An isoleucine on an exposed helix lies at the center of this site on integration host factor subunit beta from a Planctomycetota bacterium, with aromatic and charged residues nearby. The binder is a helical, 64-residue minibinder.

Target: MSESNSLTVTKRDLVQRISDSTGQTKVLVRDIVQKFLDEVSNELIRGNRLEFRKFGVFEVRARPGRIAQNPKTLEKVQVPPKRVVKFKVGNVLKKRVESGVLEAPKETPLTSAPPPAHPGNSDGIPGF

Starting binder: SSEEREREIRAAISRAREAAKKNPAARRLYNAGEEIGEKYGENGRKFAFLIFSEFFSFLDSLSQ

The predicted pose of the binder on its target:
Amino acid sequence: MSESNSLTVTKRDLVQRISDSTGQTKVLVRDIVQKFLDEVSNELIRGNRLEFRKFGVFEVRARPGRIAQNPKTLEKVQVPPKRVVKFKVGNVLKKRVESGVLEAPKETPLTSAPPPAHPGNSDGIPGF
Amino acid sequence: SSEEREREIRAAISRAREAAKKNPAARRLYNAGEEIGEKYGENGRKFAFLIFSEFFSFLDSLSQ
């Protein structure tokens, strides 16, 4: 992976993609995305846990205050209590990231129909 | 098709309403979708709830 350059994908980039794929205006999509992020933030500020199935869990953890020692000077330092946000990747997302394979959103949890679904038609489609 | 899309939206709104009865966080997100509808009209409301429905389902499925 030495050559791989990661790209920074911003909220604006995602808003554009959603607008393009759904036909909704960018203004509407942006407001919805922002409203969702604001609600997530507000729940975390309230100290609540957010579980997103197949994605992960956001939670707030409290670290109590403690006295620590500066390793260089051996001076004792007060470390005040602190609230931190933690994200735990869900198992499904973790496995998808490890595989590196992007999937179309086909995962609609179909009850499996026995036959291979050739959505189309051709069923010719073998595939279905 | 657009009829199937409409059924999805209706199901999403119904699911969001049920989640909002049981979960205060879901209720706040439901209210956020209503605010979008006040600003952008019924099409915006429907789209907001369609997007939010994935997250209402997650919030409602919390074990606690």
């Amino acid at each position: 992976m030495s050559e791989s350059n990661s790209l920074t994908v911003t909220k604006r980039d995602l808003v554009q993609r959603i607008s393009d794929s759904t036909g909704q205006t960018k203004v509407l999509v942006r407001d919805i995305v922002q409203k969702f992020l604001d609600e997530v933030s507000n729940e975390l500020i309230r100290g609540n846990r957010l579980e997103f199935r197949k994605f992960g869990v956001f939670e707030v953890r409290a670290r109590p205050g403690r006295i620590a020692q500066n390793p260089k000077t051996l001076e004792k330092v007060q470390v005040p209590p602190k609230r931190v946000v933690k994200f735990k990747v869900g198992n499904v997302l973790k496995k998808r990231v490890e595989s590196g394979v992007l999937e179309a959103p086909k995962e609609t949890p179909l009850t499996s129909a026995p036959p291979p679904a050739h959505p189309g038609n051709s069923d010719g489609i073998p595939g279905f | 098709s657009s009829e199937e899309r409409e059924r999805e939206i209706r199901a999403a709104i119904s699911r969001a309403r049920e989640a909002a009865k049981k979960n205060p966080a879901a209720r706040r997100l439901y209210n956020a979708g209503e605010e979008i509808g006040e600003k952008y009209g019924e099409n915006g409301r429907k789209f907001a709830f369609l997007i939010f429905s994935e997250f209402f389902s997650f919030l409602d499925s919390l074990s606690q």

The structures are computed, as is every verdict on whether a change strengthens, weakens or maintains binding. Each design is built on and compared with the best so far, the working design. Changes always refer to binder residues.

Any binding penalty from E35K/F55Y/F58H?

Prediction: Yes, a penalty. The binder's E35, on helix 2, loses its salt bridge to target K35 on becoming lysine. On helix 3, Y55 adds contact with target L50, and H58 reaches target L50 and hydrogen-bonds to the backbone of E51. The lost charge pair may outweigh these gains, but no change is tested alone. The starting binder stays.

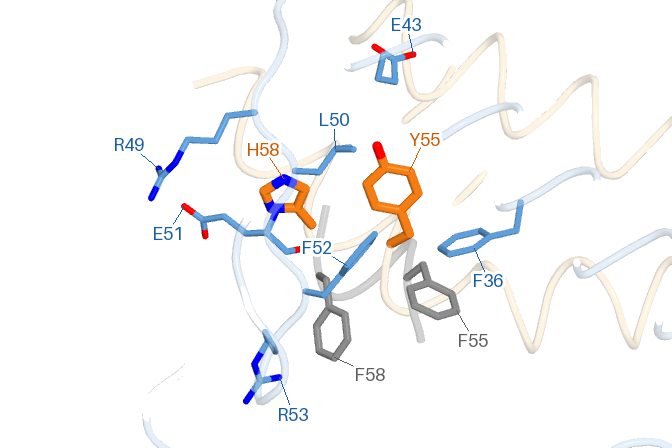
F55Y and F58H near target F36, L50, E51 and F52, with old side chains gray, new ones orange and target residues blue. The close-ups each come from a single predicted structure, whose polar contacts are dashed; only those that persist from model to model count as bonds in the text.

Would A48G/Q64M be considered affinity-maturing?

Prediction: No, affinity stays about flat. Glycine removes the helix 3 methyl group resting on target I32, leaving only a graze, and the terminal methionine finds no steady partner. Neither is kept.

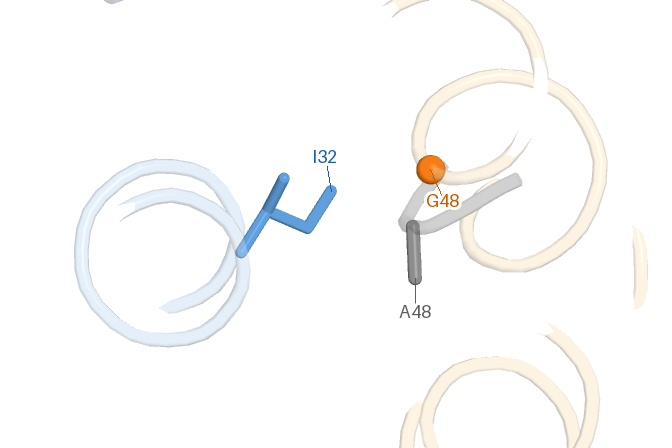
A48G beside target I32.

Does E8R/I51M/F55Y make this a better or a worse binder?

Prediction: A better binder, and the new working design. On helix 1, previously idle position 8 forms a salt bridge with target E107. The longer, flexible M51 keeps target I32 and also reaches I18. As the pose shifts, binder F58 meets target L50, while Y55 gives up target F36 and only brushes target F52. The new charge pair and deeper hydrophobic reach are plausible, inseparable contributors.

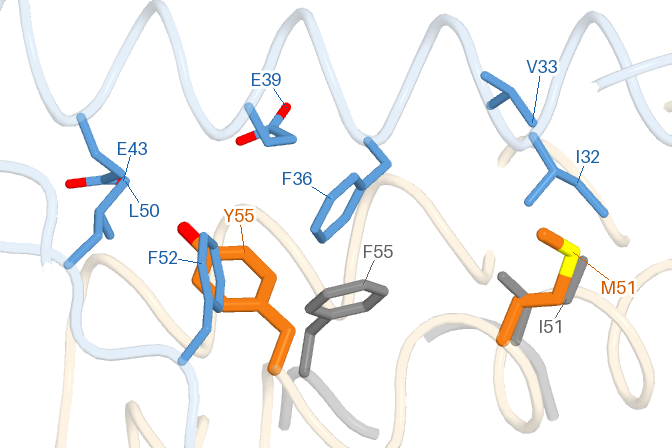
F55Y and I51M near target I32, F36 and F52.

Could you check whether F52Y/F58L gives the target a stronger partner?

Prediction: No, a weaker one. The binder's Y52 keeps target F36, adds packing on I32 and hydrogen-bonds to its backbone. L58 trades target L50 for F52 and R53 along the strand and adjoining loop, and the pose moves. These apparent gains do not explain the decline. Both changes are dropped.

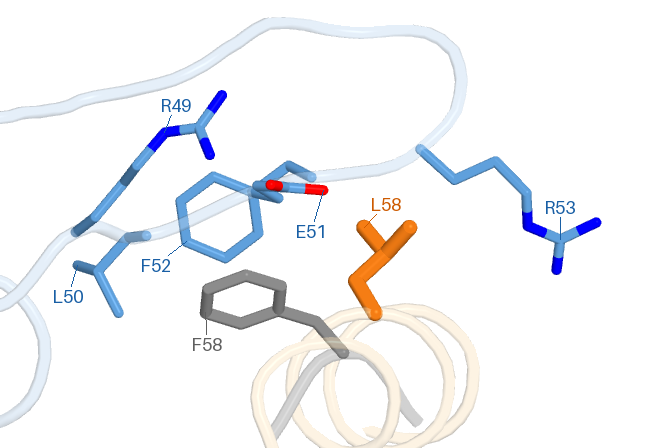
F58L near target L50, E51, F52 and R53.

Would the Y40E/F52Y variant bind less well than the working design?

Prediction: Yes, far less well, and no reliable pose emerges. The binder's Y40 had covered target V27 and L28 and hydrogen-bonded to D31. Glutamate would remove that ring and put a negative charge beside an aspartate. It is the likelier culprit, since the previous design held a pose with F52Y.

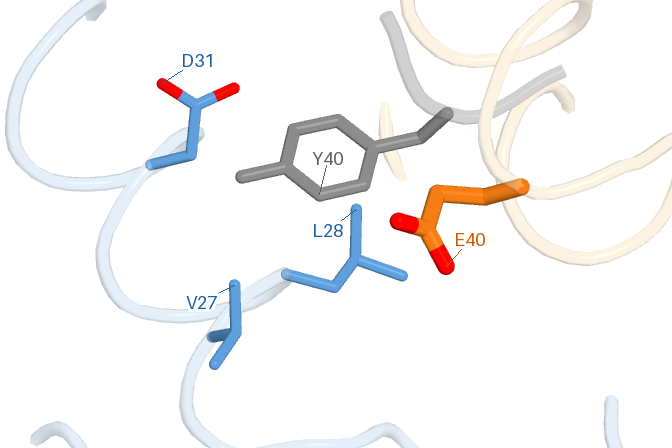
Y40E with target V27, L28 and D31.

Does A32S/F58E carry a binding penalty?

Prediction: Yes, so it is set aside. The binder's S32 replaces alanine's packing on target E39 with a hydrogen bond. In a shifted pose, E58 leaves target L50 and forms a salt bridge with R53. Polar groups pay to shed water, and these new bonds may not repay the lost nonpolar contact.

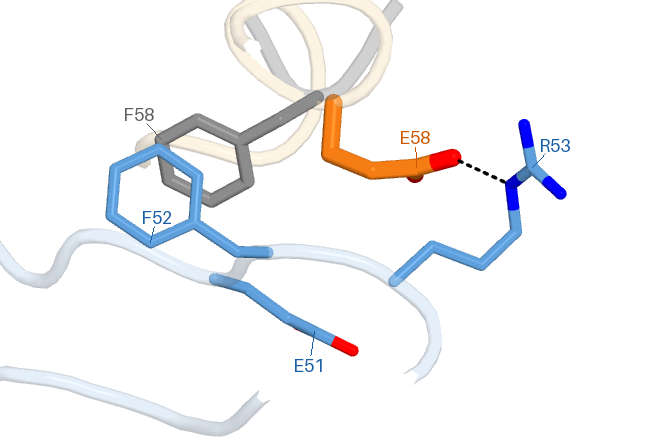
F58E near target E51 and R53, with the old binder laid onto the new pose.

Does S1T/R28Q/I36W mature affinity?

Prediction: No, it erodes affinity severely, and the complex cannot be modelled with confidence. Position 1 had no steady contact. Glutamine cannot reproduce the salt bridge from binder R28 to target E43, and tryptophan may be too bulky where binder I36 fitted against target D31, I32 and K35. Either helix 2 change could be responsible.

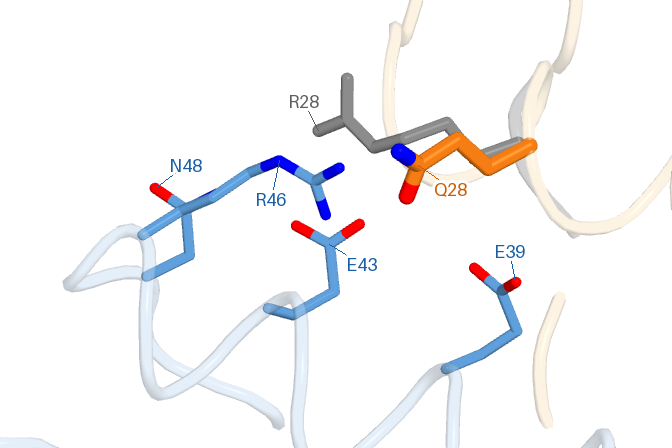
R28Q near target E43 and R46, with the variant laid onto the earlier pose.

Is the binder better or worse with L29Y/I36M?

Prediction: Much worse. The binder's Y29 touches target E39 as leucine did, but M36 retains only target I32, losing D31 and K35. The pose shifts and binder F58 leaves target L50. A branched isoleucine may seat helix 2 better than methionine, although the tyrosine's bulk could also disturb it. The working design stands.

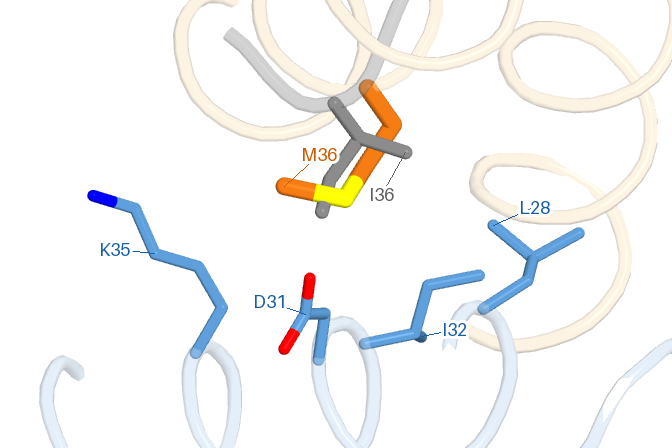
I36M with target D31, I32 and K35.

Does A32V/F52Y offer the target a stronger partner?

Prediction: Yes, a stronger partner, and both changes are carried forward. The binder's V32 extends from target E39 to K35, whose long side chains offer nonpolar stems to rest on. Y52 again adds packing and a backbone hydrogen bond at target I32. The pose adjusts, parting binder L29 from target E39 and binder I36 from target D31. F52Y also appeared in weaker designs, so any benefit seems to depend on its companions.

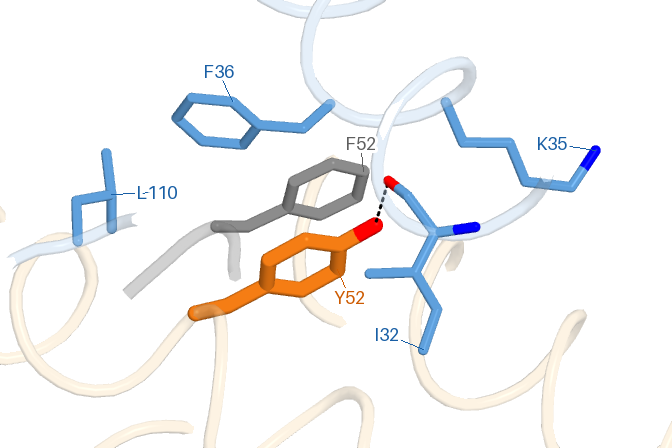
F52Y near target I32 and F36.

Would the L29M/F58V variant bind less well?

Prediction: No, it would bind better, and it becomes the working design. The binder's M29 holds target F36, as leucine now did, and regains E39. V58 keeps phenylalanine's contacts with target E51 and R53, suggesting that a ring is unnecessary there. Methionine's extra reach is the visible gain, though either change could contribute.

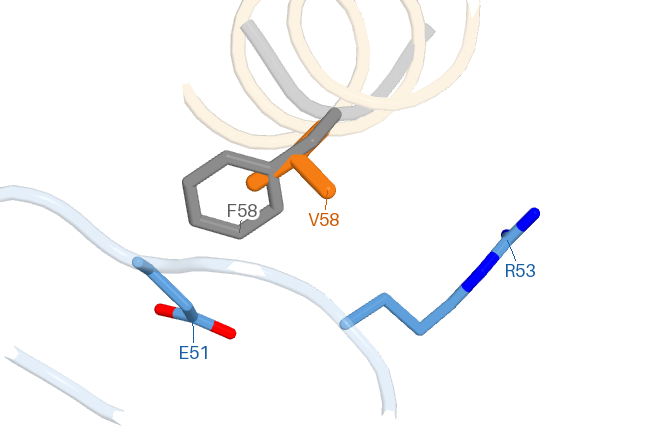
F58V against target E51 and R53.

Any cost to binding from E6P/R15L/S63L?

Prediction: None to speak of, and no bonus either. These helix 1 and helix 3 positions have no steady target contact before or after, which probably explains the tolerance. The working design is unchanged.

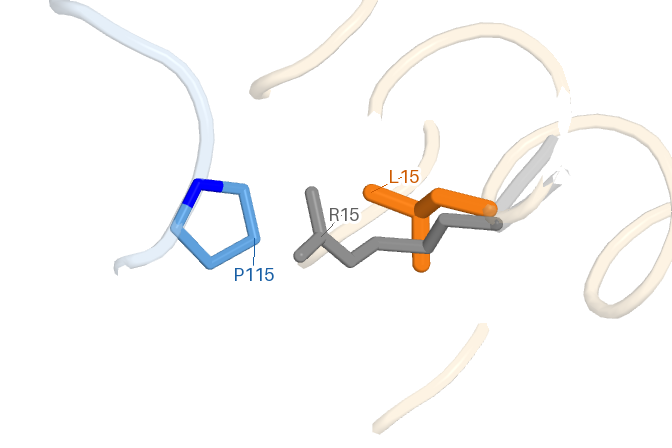
R15L with target P115.

Would R28F/L50F/S57T count as affinity-maturing?

Prediction: No, it erodes affinity sharply. The binder's F28 rests on target E39 but forfeits the E43 salt bridge. Its F50 loses leucine's hold on target L110, and T57 only skims the surface. The pose shifts, breaking the salt bridge between binder E54 and target R53. New contacts from binder F56 and V58 to target F36 apparently cannot compensate.

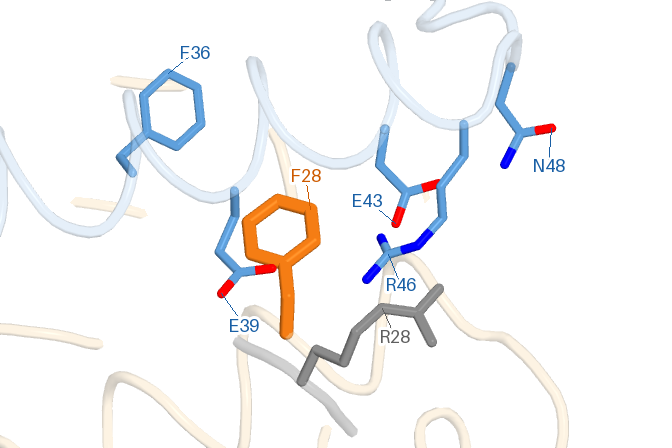
R28F near target E39, E43 and R46.

Could you assess whether Y52F/S53V makes a better or a worse binder?

Prediction: A worse binder. Without its hydroxyl, binder residue 52 loses the backbone hydrogen bond to target I32 and slips off F36. V53 loses serine's light touch on target L110 and T111. The altered pose also costs binder M29, L50 and E54 contacts. This supports keeping the tyrosine, though S53V may share the blame.

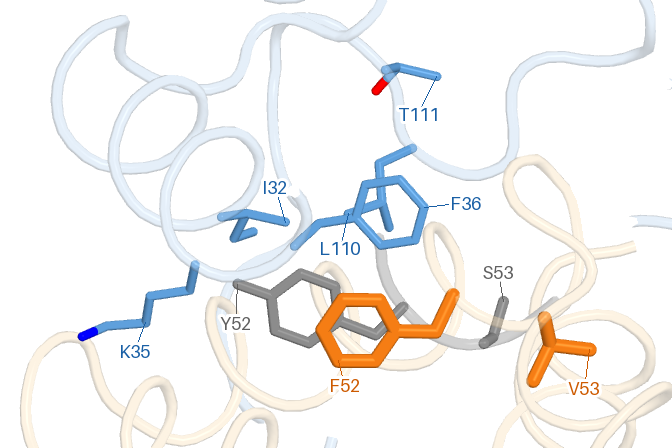
Y52F and S53V near target I32, F36, L110 and T111.

Does S53N/Y55I give the target a stronger partner than the working design does?

Prediction: No, a weaker one. The binder's Y55 has by now settled across target F36, L50 and F52, whereas isoleucine reaches only F36. N53 makes no steady contact. A broad ring probably covers this hydrophobic patch better, and Y55 stays.

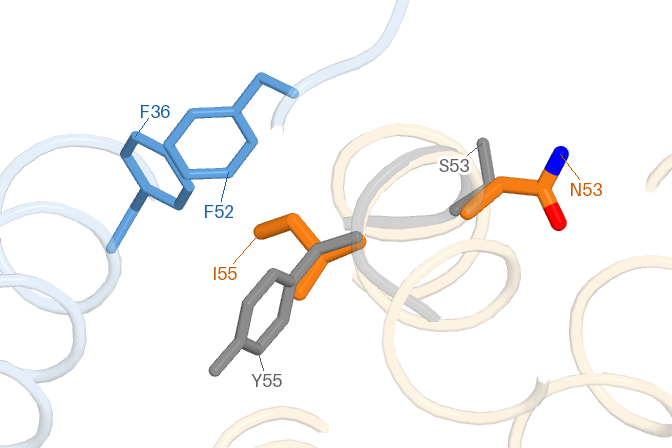
Y55I and S53N near target F36 and F52, with the old binder laid onto the new pose.

Would the A25L/R28D/N43I variant bind less well?

Prediction: Yes, far less well, with no dependable pose. Aspartate at binder position 28 would face target E43 with a like charge, leucine adds bulk where A25 grazed that same glutamate, and isoleucine cannot replace binder N43's hydrogen bond to target Q24. Every design replacing R28 fares very poorly, although each carries other changes too.

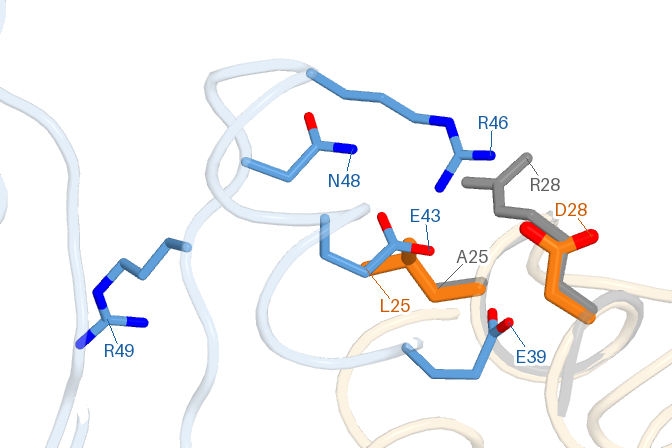
R28D and A25L near target E43 and R46, with the variant laid onto the earlier pose.

Is there a binding penalty from E35L/Y40N?

Prediction: Yes, a penalty. The binder's L35 loses what was now only a faint contact with target K35. N40 still hydrogen-bonds to target D31 and touches L28, but releases V27. In the shifted pose, binder K39 loses its salt bridge to target D31 and approaches the like-charged target K35. Keeping the hydrogen bond without the ring seems insufficient, and both changes are discarded.

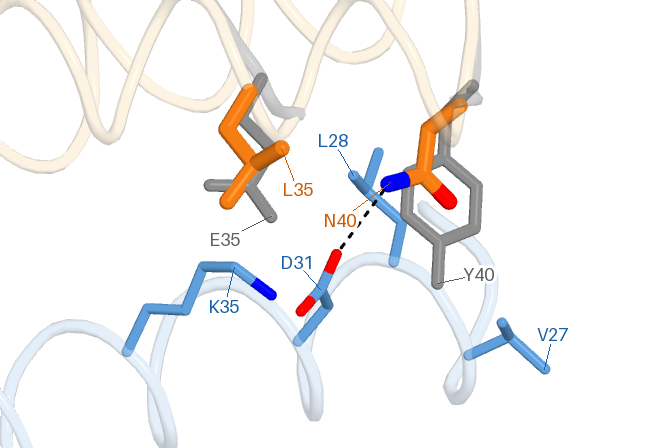
Y40N and E35L near target V27, L28, D31 and K35.

The best design overall carries E8R/L29M/A32V/I51M/F52Y/F55Y/F58V. It has a confidently modelled interface and is predicted to bind far better than the starting binder.

Final binder: SSEERERRIRAAISRAREAAKKNPAARRMYNVGEEIGEKYGENGRKFAFLMYSEYFSVLDSLSQ

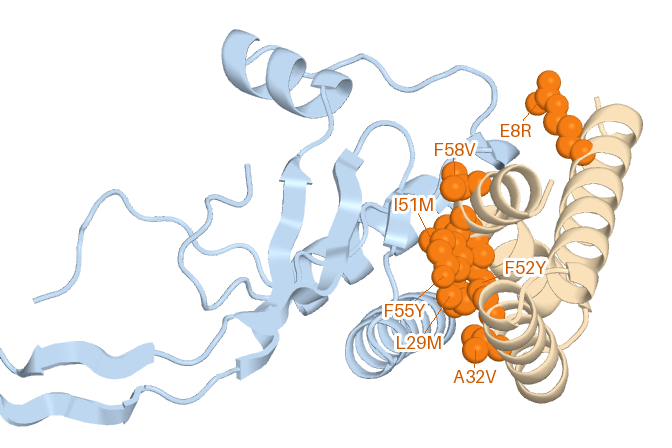
The final complex, with the target pale blue, the binder pale orange and side chains that differ from the start as orange spheres.

The predictions favor a hydrophobic core around target I32 and F36, supplied by binder M29, I36, F47, M51 and Y52, whose hydroxyl can also bond to the target backbone. They favor aromatic rings at binder position 40, over target V27, L28 and D31, and at 55, over target F36, L50 and F52. Compact nonpolar valines suit binder positions 32 and 58, while binder R8 and L50 rest on target L110.

Around that core, the favored design pairs binder R28 with target E43, binder K39 with target D31, binder E54 with target R53, and binder N43 with target Q24. Because changes came in groups, the cautions are inferences: avoid removing the positive charge at binder position 28, replacing I36 with longer or bulkier side chains, stripping the rings from 40 or 55, or trading nonpolar packing at 32 and 58 for polar bonds.